The binder covered a largely helical face of UPF0223 protein LMHCC_1569 from Listeria monocytogenes serotype 4a. A row of glutamates ran along one helix, flanked by nonpolar and aromatic side chains, and loops near both ends of the chain completed the site.

Target sequence: MEYSYPLNPDWTTEEMTIVVQFLEAIERAYEKGIDTQELKDKYRAFKHVVPAKGEEKRIGIDFEKASGYSAYKVMQLVKNATTSKIKMQP

Starting antibody Fv: VH: QVQLVQSGAEVKKPGASVKVSCKGSGYFNKHNSIHWVRQAPGQRLEWIGEIPLSDGKTKYNQKFKGRVTLTVDISASTAYMELSSLRSEDTAVYYCARSFALSIFLKRFTIWGQGTLVTVSS VL: DVVMTQSPLSLPVTPGEPASISCRSSQSLRIGKILNALNWYLQKPGQSPQLLIYGAFIRKSGVPDRFSGSGSGTDFTLKISRVEAEDVGVYYCMQSLQTPYTFGQGTKVEIK

Structure prediction before any mutation:
């Protein structure tokens, strides 16, 4: 089987939804842009499910290998955001 | 933004071939697959096949094996579906759609082309 | 091939009321404990299909929370808690567990 998301089989339905929706928000940041506050809210929810920085980094690296999208770069842009919308440049 | 724009409608005679194009913009790269799905009048959606942009190793619905060829021109950001030996039953709207190449349980078509009507009549 | 069967095929609804659409697969779509390889699409009149739900229960970004998906194995449900006028169209379930990927017959939702 092929997997594109770095999913933990022990997550609940709610936890899985939160993590996948954050990764989808990263996709949106690259593809058509996403509201900065929406992205912040999704990241906050993600951090409740994945509080450890090491696991967050591993999920981000695995997701980038599968999608080409860097959660790290997106969240760095959010940290320095001066606009209401996040859109990653090619 | 990521978009898929398809070529225009085609009218063909039985026995001919048709080649439909699907041009992508934005992040149209090796991490994507392009799928082809058709819908005959009043019928359900029907998956035709998939071409991953990473390696071009197509998967076909066996129903169409031998009549369909999926290709991609990466430099032109364009995928193609060629269907040969056309019959009246092949009259349908043909869609291209994007997924990420490596997802089986989250395989989903997040971006769709506008559809291309192919009419096969004598 | 995995056969996908939807019911009802036609669903006239009153705005503001709930709606429920059933999808059954001829074999299990499970991937581990909670995930299933099942998508829901809406095709509005004259439009391309659009993704609503994937993984049986994960709402795509931008889809209103009145849409929810549930089920596991061979039996799946899409619910609309309060139908709105813009929800009319044909709803399809699709399995993505194995090729060929297959769709249900569709459920036409329309305002009565």
């Amino acid at each position: 089987m092929e997997y594109s998301y770095p999913l933990n089989p022990d997550w609940t339905t709610e936890e899985m939804t939160i993590v996948v929706q954050f990764l989808e928000a990263i996709e949106r940041a690259y593809e058509k842009g996403i509201d900065t506050q929406e992205l912040k809210d999704k990241y906050r929810a993600f951090k409740h499910v994945v509080p450890a920085k090491g696991e967050e980094k591993r999920i981000g690296i695995d997701f980038e290998k599968a999608s080409g999208y860097s959660a790290y770069k997106v969240m760095q842009l959010v940290k320095n955001a001066t606009t209401s919308k996040i859109k990653m440049q090619p | 933004q990521v978009q898929l724009v398809q070529s225009g409608a085609e009218v063909k005679k039985p026995g001919a071939s048709v080649k439909v194009s699907c041009k992508g913009s934005g992040y149209f790269n090796k991490h994507n697959s392009i799928h082809w799905v058709r819908q005959a009048p009043g019928q359900r959606l029907e998956w035709i096949g998939e071409i991953p942009l990473s390696d071009g190793k197509t998967k076909y619905n066996q129903k169409f094996k031998g009549r369909v060829t999926l290709t991609v021109d990466i430099s032109a950001s364009t995928a193609y579906m060629e269907l040969s030996s056309l019959r009246s039953e092949d009259t349908a709207v043909y869609y291209c759609a994007r997924s990420f190449a490596l997802s089986i349980f989250l395989k989903r078509f997040t971006i769709w082309g506008q559809g291309t009507l192919v009419t096969v009549s004598s | 091939d995995v056969v996908m069967t939807q019911s009802p095929l036609s669903l006239p609804v009153t705005p503001g009321e709930p709606a429920s659409i059933s999808c059954r697969s001829s074999q299990s779509l499970r991937i581990g404990k909670i995930l299933n390889a099942l998508n829901w699409y809406l095709q509005k009149p004259g439009q391309s299909p659009q993704l609503l739900i994937y993984g049986a229960f994960i709402r795509k970004s931008g889809v209103p929370d009145r849409f929810s998906g549930s089920g596991s194995g061979t039996d799946f449900t899409l619910k609309i808690s309060r139908v709105e006028a813009e929800d009319v169209g044909v709803y399809y379930c699709m399995q993505s567990l194995q090729t060929p990927y297959t769709f249900g017959q569709g459920t036409k939702v329309e305002i009565k």

Binder residues are marked HC (heavy chain) or LC (light chain) and numbered sequentially along each chain; unmarked residues belong to the target. Every structure and every change in binding was computed, not measured. Each trial was built on and compared with the parent, the best design up to that point.

In the starting model, HC Arg98 and HC Arg108 formed salt bridges with Glu31 and Glu27, respectively, and LC Tyr54 hydrogen-bonded to Glu24. HC Tyr27 lay against Tyr30, Tyr69 and Pro90.

## Trial 1: CDR-H3 and the CDR-L2 region

HC p.Phe100Val/LC p.Tyr54Asp/LC p.Ile58Trp changed residues facing the glutamate-bearing helix. HC Phe100 had rested on Glu27, Ser67 and Tyr69. LC Tyr54 and LC Ile58 had covered Val20, with the tyrosine also bonding to Glu24.

The calculation disfavored the set, and no reliable pose emerged. Lost aromatic surface, a carboxylate near Glu24 or crowding by tryptophan could each have contributed.

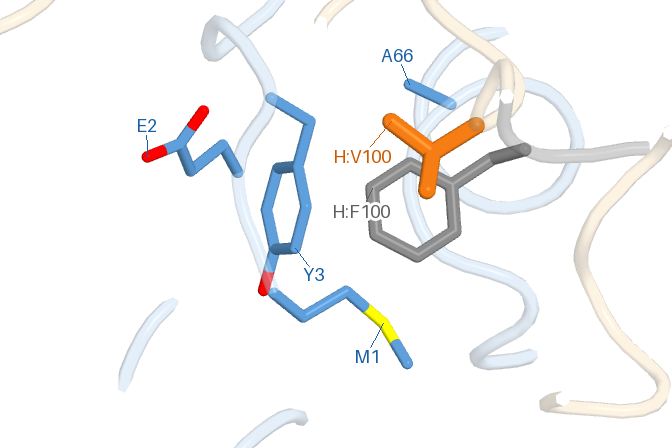
HC p.Phe100Val with Met1, Glu2, Tyr3 and Ala66, the old binder laid onto the new pose (old side chain gray, new orange, target residues blue). Here and below, any dashes link polar atoms that lie close in one sampled model; the text counts only contacts that most of the models share.

## Trial 2: CDR-H2 and CDR-H3

In HC p.Lys57Ser/HC p.Leu102Lys/HC p.Ile104Thr, the original lysine had no lasting target contact. The leucine had grazed Glu2 and Tyr3, and the isoleucine Glu2.

Predicted binding was probably reduced. The binder could not be placed with confidence, and such faint original contacts offered little explanation.

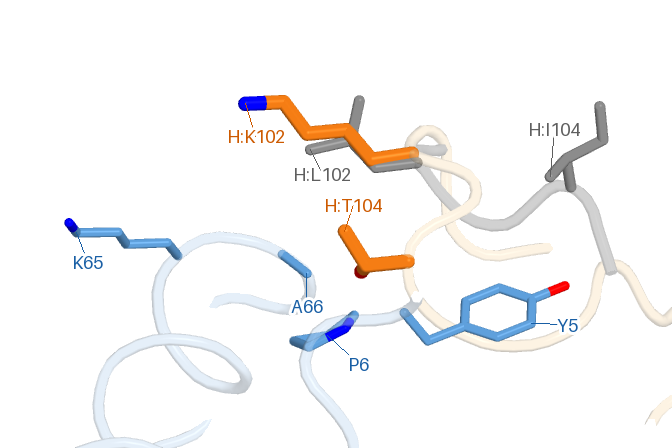
HC p.Ile104Thr/HC p.Leu102Lys with Tyr5, Pro6, Lys65 and Ala66, the old binder overlaid on the new pose.

## Trial 3: Around Thr13 and Val20

HC p.Leu106Phe/LC p.Phe57His/LC p.Ile58His altered nonpolar contacts: HC Leu106 with Tyr5 and Val20, LC Phe57 with Thr13, and LC Ile58 with Val20.

The variant ranked lower and had no dependable pose. The more polar histidines may have been poor partners for the methyl groups of Thr13 and Val20, though neither was tested alone.

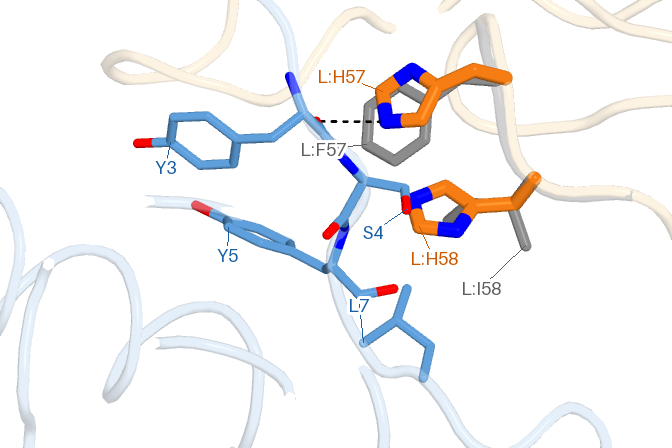
LC p.Ile58His/LC p.Phe57His with Tyr3, Ser4, Tyr5 and Leu7, the old binder overlaid on the new pose.

## Trial 4: Peripheral positions

HC p.Lys57Ser/HC p.Leu102Lys/LC p.Gly32Ser repeated two mutations from trial 2. Of the residues replaced, only HC Leu102 had brushed the target, at Glu2 and Tyr3.

Predicted binding was essentially unchanged, and the starting design remained the parent. The pose was uncertain, but the comparison tentatively implicated HC p.Ile104Thr in the probable loss of trial 2.

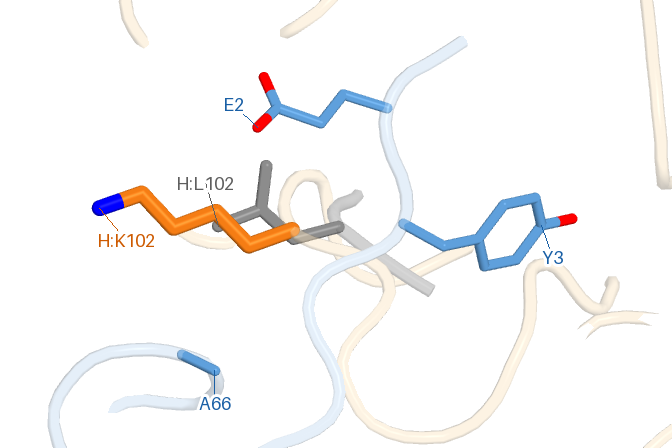
HC p.Leu102Lys with Glu2, Tyr3 and Ala66.

## Trial 5: CDR-H3, CDR-L1 and CDR-L2

Before HC p.Leu106Phe/LC p.Ile31Val/LC p.Lys60Phe, the leucine had contacted Tyr5 and Val20 and the isoleucine Tyr3. LC Lys60 had sat close to the target's Lys32.

This combination was predicted to improve binding and became the parent. LC Phe60 lay against Glu24, HC Phe106 met Tyr3, and LC Val31 just reached Met1. HC Phe105 took over the Val20 contact, while HC Tyr27 lost a hydrogen bond to the Gln89 backbone. Exchanging repulsion between lysines for packing was a plausible benefit, although the CDR-H3 rearrangement could also have mattered.

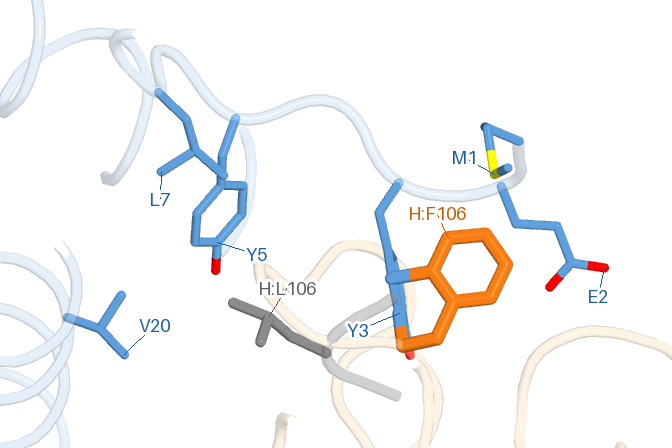
HC p.Leu106Phe with Tyr3, Tyr5, Leu7 and Val20.

## Trial 6: Two reversions and an arginine

HC p.Phe106Leu/HC p.Lys107Arg/LC p.Val31Ile restored two starting residues and exchanged a basic one. HC Phe106 and HC Lys107 had both leaned on Tyr3, and LC Val31 had skimmed Met1.

The result was a predicted loss. HC Leu106 returned to Tyr5 and Val20, HC Phe105 left Val20, and LC Ile31 found no stable partner. A salt bridge from HC Arg107 to Glu2 and added hydrogen bonds to the target backbone did not compensate. Since LC Phe60 was still present, the reverted positions may have shared in the earlier gain.

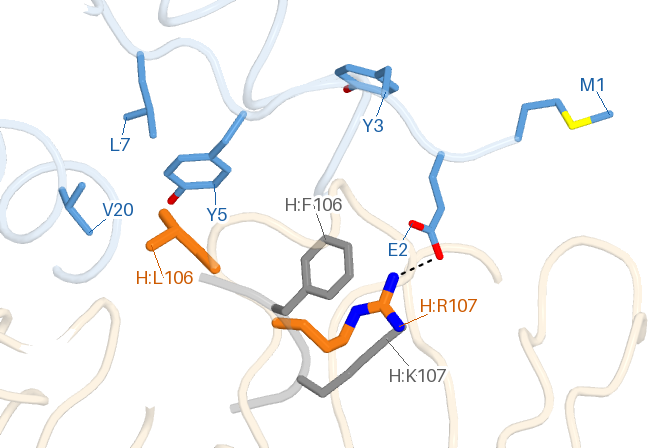
HC p.Phe106Leu/HC p.Lys107Arg with Glu2, Tyr3, Tyr5 and Val20.

## Trial 7: Near Tyr3 and Ala66

HC p.Leu102Phe/HC p.Phe106Tyr/HC p.Lys107Ile replaced a leucine that now touched Ala66, along with the phenylalanine and lysine beside Tyr3.

The mutations were predicted to impair binding. Without a trustworthy pose, the effects of an added ring, an added hydroxyl and a removed charge could not be traced to contacts.

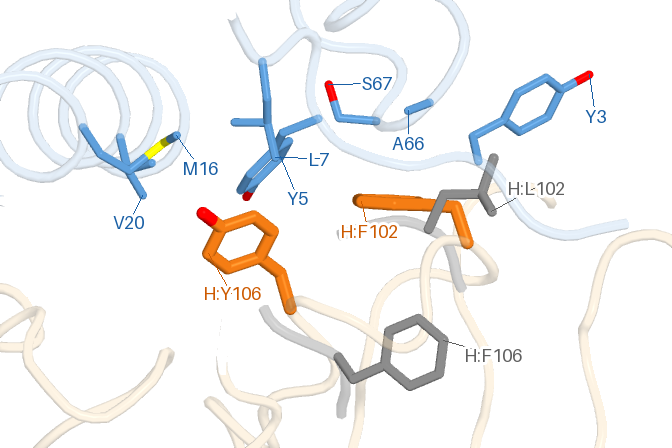
HC p.Leu102Phe/HC p.Phe106Tyr with Tyr3, Tyr5, Val20, Ala66 and Ser67.

## Trial 8: Methionines and a tyrosine

HC p.Ala101Met/HC p.Leu102Tyr/HC p.Lys107Met again changed the leucine on Ala66 and the lysine on Tyr3, plus an alanine with no persistent contact.

The design ranked below the parent. HC Tyr102 nevertheless contacted Tyr5, Phe63, Ala66 and Ser67 and hydrogen-bonded to Glu27, while HC Met101 touched Met1 and made a backbone bond with Tyr3. HC Met107 had no steady partner, HC Phe100 lost Glu27, HC Phe105 lost Val20, and HC Phe106 lost Tyr3. The new contacts seemingly displaced more useful ones.

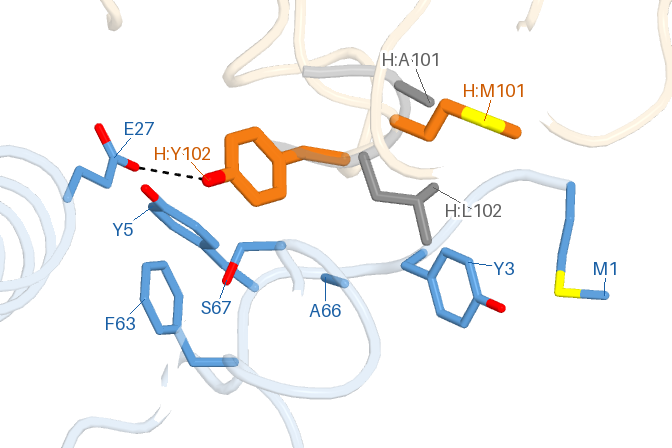
HC p.Leu102Tyr/HC p.Ala101Met with Met1, Tyr3, Tyr5, Glu27, Phe63 and Ala66.

## Trial 9: Two tryptophans

HC p.Tyr27Trp/HC p.Leu102Trp enlarged both side chains. The tyrosine had nestled among Tyr30, Glu31, Tyr69 and Pro90 and bonded to the Met88 backbone; the leucine had touched Ala66.

Predicted binding was reduced, and the pose shifted. HC Trp27 kept only a glancing contact with Tyr69. HC Trp102 reached Ser4, Tyr5, Ala66 and Ser67, but HC Phe100, HC Phe105 and HC Phe106 each lost a partner. The indoles were probably too bulky for the parent's arrangement.

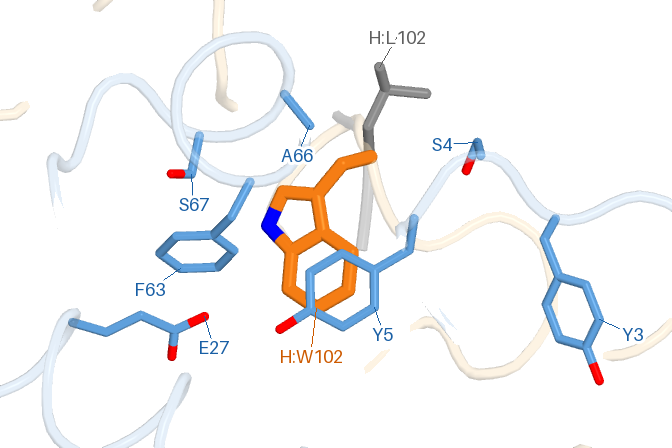
HC p.Leu102Trp with Ser4, Tyr5, Ala66 and Ser67.

## Trial 10: CDR-H3 and CDR-L1

HC p.Phe105Met/HC p.Phe106Lys/LC p.Ile34Phe exchanged the rings on Val20 and Tyr3, respectively, and an isoleucine spanning Thr13 and Met16.

This variant was disfavored by the calculation, and its pose was unresolved. Removing neighboring aromatics may have cost packing, but the larger light-chain residue could not be excluded.

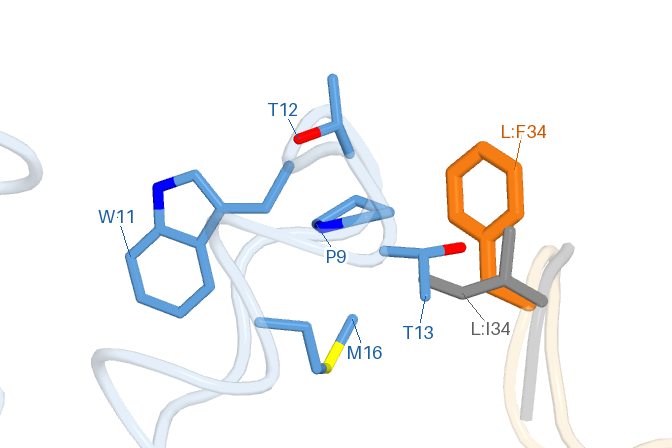
LC p.Ile34Phe with Pro9, Trp11, Thr13 and Met16.

## Trial 11: The middle of CDR-H3

HC p.Leu102Lys/HC p.Ser103Leu/HC p.Ile104Phe changed residues that had touched Ala66, Tyr3 and Leu7, respectively.

The design ranked about level with the parent, which was retained. HC Phe104 contacted Ser4, Tyr5, Phe63, Ala66 and Ser67, HC Leu103 met Met1, and both made backbone hydrogen bonds to the N-terminal segment. HC Lys102 only grazed Ser4. The contacts did not explain why this richer interface brought no predicted gain.

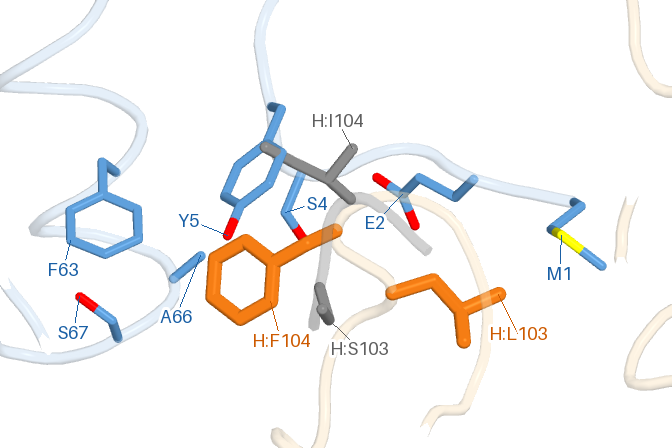
HC p.Ile104Phe/HC p.Ser103Leu with Met1, Ser4, Tyr5, Phe63, Ala66 and Ser67.

## Trial 12: Neighbors of Tyr3

Both residues replaced in HC p.Ser103Ile/HC p.Lys107Arg had rested against Tyr3.

The calculation favored the pair, and it was carried forward. HC Ile103 bridged Tyr5 and Ala66, whereas HC Arg107 made no lasting contact. HC Ile104 and HC Tyr27 gained hydrogen bonds to the backbones of Tyr3 and Gln89; HC Phe106 left Tyr3, and LC Ser61 lost its bond to Arg28. Isoleucine's nonpolar surface seemed the likelier contributor, though it was not isolated.

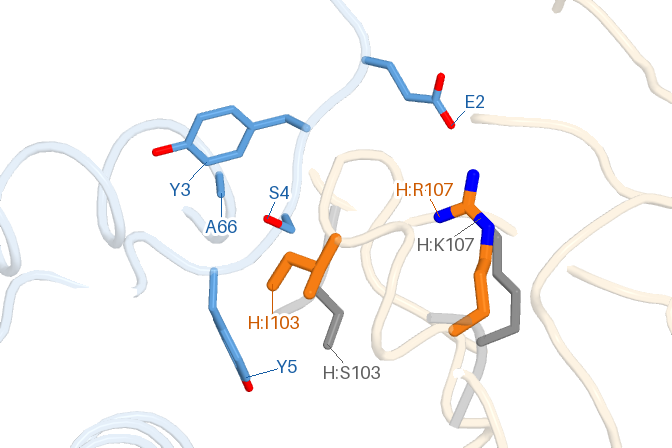
HC p.Ser103Ile/HC p.Lys107Arg with Glu2, Tyr3, Tyr5 and Ala66.

## Trial 13: Leucines and an asparagine

In HC p.Asn32Leu/HC p.Ile104Leu/LC p.Ile34Asn, the original asparagine had no regular partner. HC Ile104 had contacted Glu2 and Tyr3, pairing backbones with the latter, and LC Ile34 had covered Thr13 and Met16.

Predicted binding was improved, making this the parent. LC Asn34 stayed on Thr13 and hydrogen-bonded to the Trp11 backbone. HC Leu104 merely brushed Glu2 and Tyr3, and HC Leu32 remained unengaged. An amide satisfying exposed loop backbone was the most visible explanation, although indirect heavy-chain effects were possible.

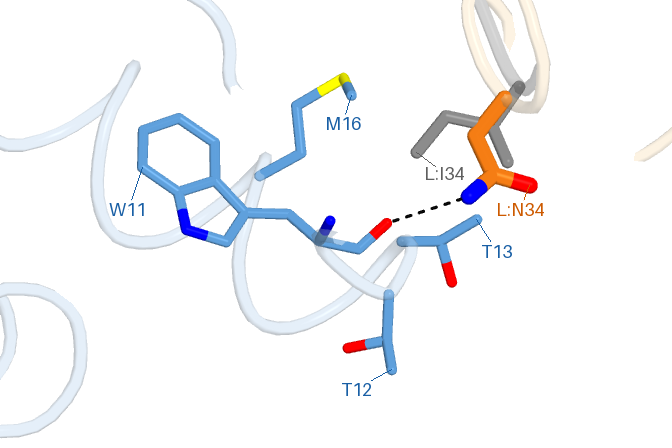
LC p.Ile34Asn with Trp11, Thr12, Thr13 and Met16.

## Trial 14: CDR-H1 and CDR-H3

HC p.Asn29Ser/HC p.Leu102Lys/HC p.Ile103Leu replaced an asparagine without steady contacts, a leucine lightly touching Met1, Tyr3 and Ser4, and the isoleucine between Tyr5 and Ala66.

There was no clear predicted change, so the parent stayed. HC Leu103 kept the same partners, suggesting that either aliphatic shape fitted. HC Lys102 met Tyr3 and Ala66, and HC Ser29 stayed free. Gains elsewhere, including LC Leu35 on Met16, may have offset losses such as a hydrogen bond from LC Ser61 to Glu24.

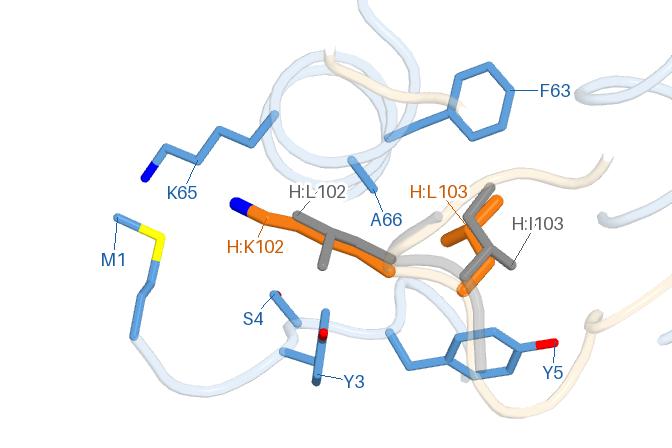
HC p.Ile103Leu/HC p.Leu102Lys with Tyr3, Tyr5, Phe63 and Ala66.

## Trial 15: Partners of Glu24 and Glu31

HC p.Tyr27Met/HC p.Arg98Lys/LC p.Tyr54His changed the ring among Tyr30, Glu31, Tyr69 and Pro90, the arginine paired with Glu31, and the tyrosine linking Val20 and Glu24.

The predicted loss was large. HC Lys98 preserved the salt bridge, and LC His54 still bonded to Glu24. However, the histidine no longer covered Val20, HC Met27 retained only Pro90, and LC Asn34 lost its Trp11 bond. With both glutamates still engaged, lost tyrosine packing was the likeliest cause, though lysine may also have been an imperfect substitute.

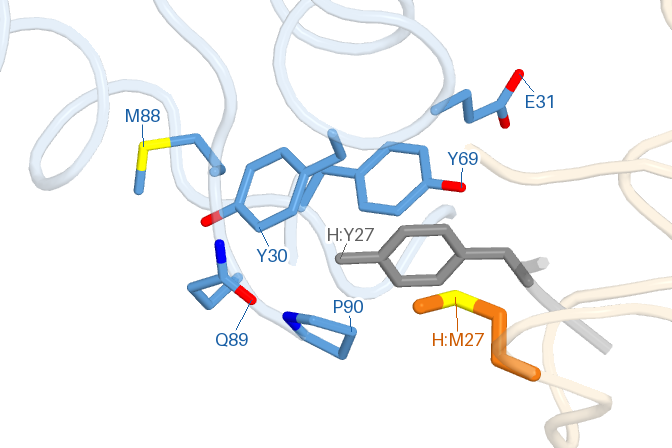
HC p.Tyr27Met with Tyr30, Glu31, Tyr69 and Pro90.

## Trial 16: Charge and size at the rim

Before HC p.Leu102Asp/LC p.Arg30Gln/LC p.Gly32Met, the leucine had made only faint contact with Met1, Tyr3 and Ser4. Neither light-chain residue had consistently reached the target.

The variant ranked higher and was kept. LC Met32 lay across Leu7 and Pro9, HC Asp102 touched Ala66, and LC Gln30 remained free. HC His31 gained a bond to the Lys65 backbone and LC Leu35 reached Met16, while HC Ile103 left Ala66 and LC Ile58 left Gln21. Methionine plausibly helped by covering a nonpolar patch beyond glycine's reach, though the charge changes could have contributed.

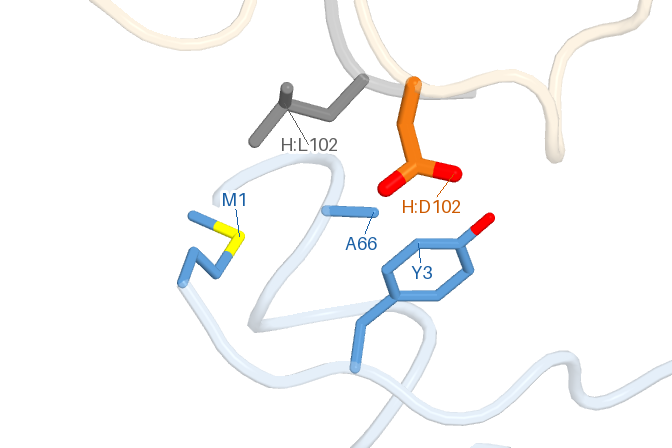
HC p.Leu102Asp with Met1, Tyr3 and Ala66.

## The resulting design

The best design combined the mutations of trials 5, 12, 13 and 16. It ranked far higher than the start, with a confidently predicted interface.

Final sequence: VH: QVQLVQSGAEVKKPGASVKVSCKGSGYFNKHLSIHWVRQAPGQRLEWIGEIPLSDGKTKYNQKFKGRVTLTVDISASTAYMELSSLRSEDTAVYYCARSFADILFFRRFTIWGQGTLVTVSS VL: DVVMTQSPLSLPVTPGEPASISCRSSQSLQVMKNLNALNWYLQKPGQSPQLLIYGAFIRFSGVPDRFSGSGSGTDFTLKISRVEAEDVGVYYCMQSLQTPYTFGQGTKVEIK

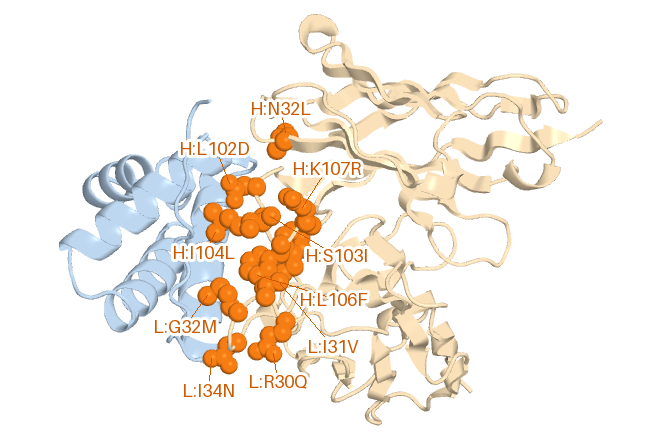
The final complex, with the target pale blue, the binder pale orange and side chains that differ from the start as orange spheres.

## What the predictions favored

Because mutations always came in groups, preferences at single positions remained inferences. The favored designs kept complementary partners along the glutamate row: HC Arg98 for Glu31, HC Arg108 for Glu27, and LC Tyr54 and LC Ser61 for Glu24. Aromatic rings surrounded these polar contacts, notably HC Tyr27 among Tyr30, Tyr69 and Pro90, and HC Phe100 beside Glu27 and Tyr69. LC Tyr54 and LC Ile58 covered Val20, and LC Phe57 covered Thr13.

Around that core, the predictions favored an aliphatic residue at HC 103 against Tyr5, a nonpolar one at HC 104, methionine at LC 32 over Leu7 and Pro9, an amide at LC 34 for the Trp11 backbone, and phenylalanine at LC 60 in place of a positive charge near Lys32.

They disfavored every set that replaced a core aromatic, even when the nearby salt bridge and hydrogen bond survived. Sets with an aromatic at HC 102 also ranked lower, whereas leucine, lysine and aspartate were accommodated there. Overall, the predictions favored extending the rim while preserving the core, and argued against adding CDR-H3 bulk at the expense of existing packing.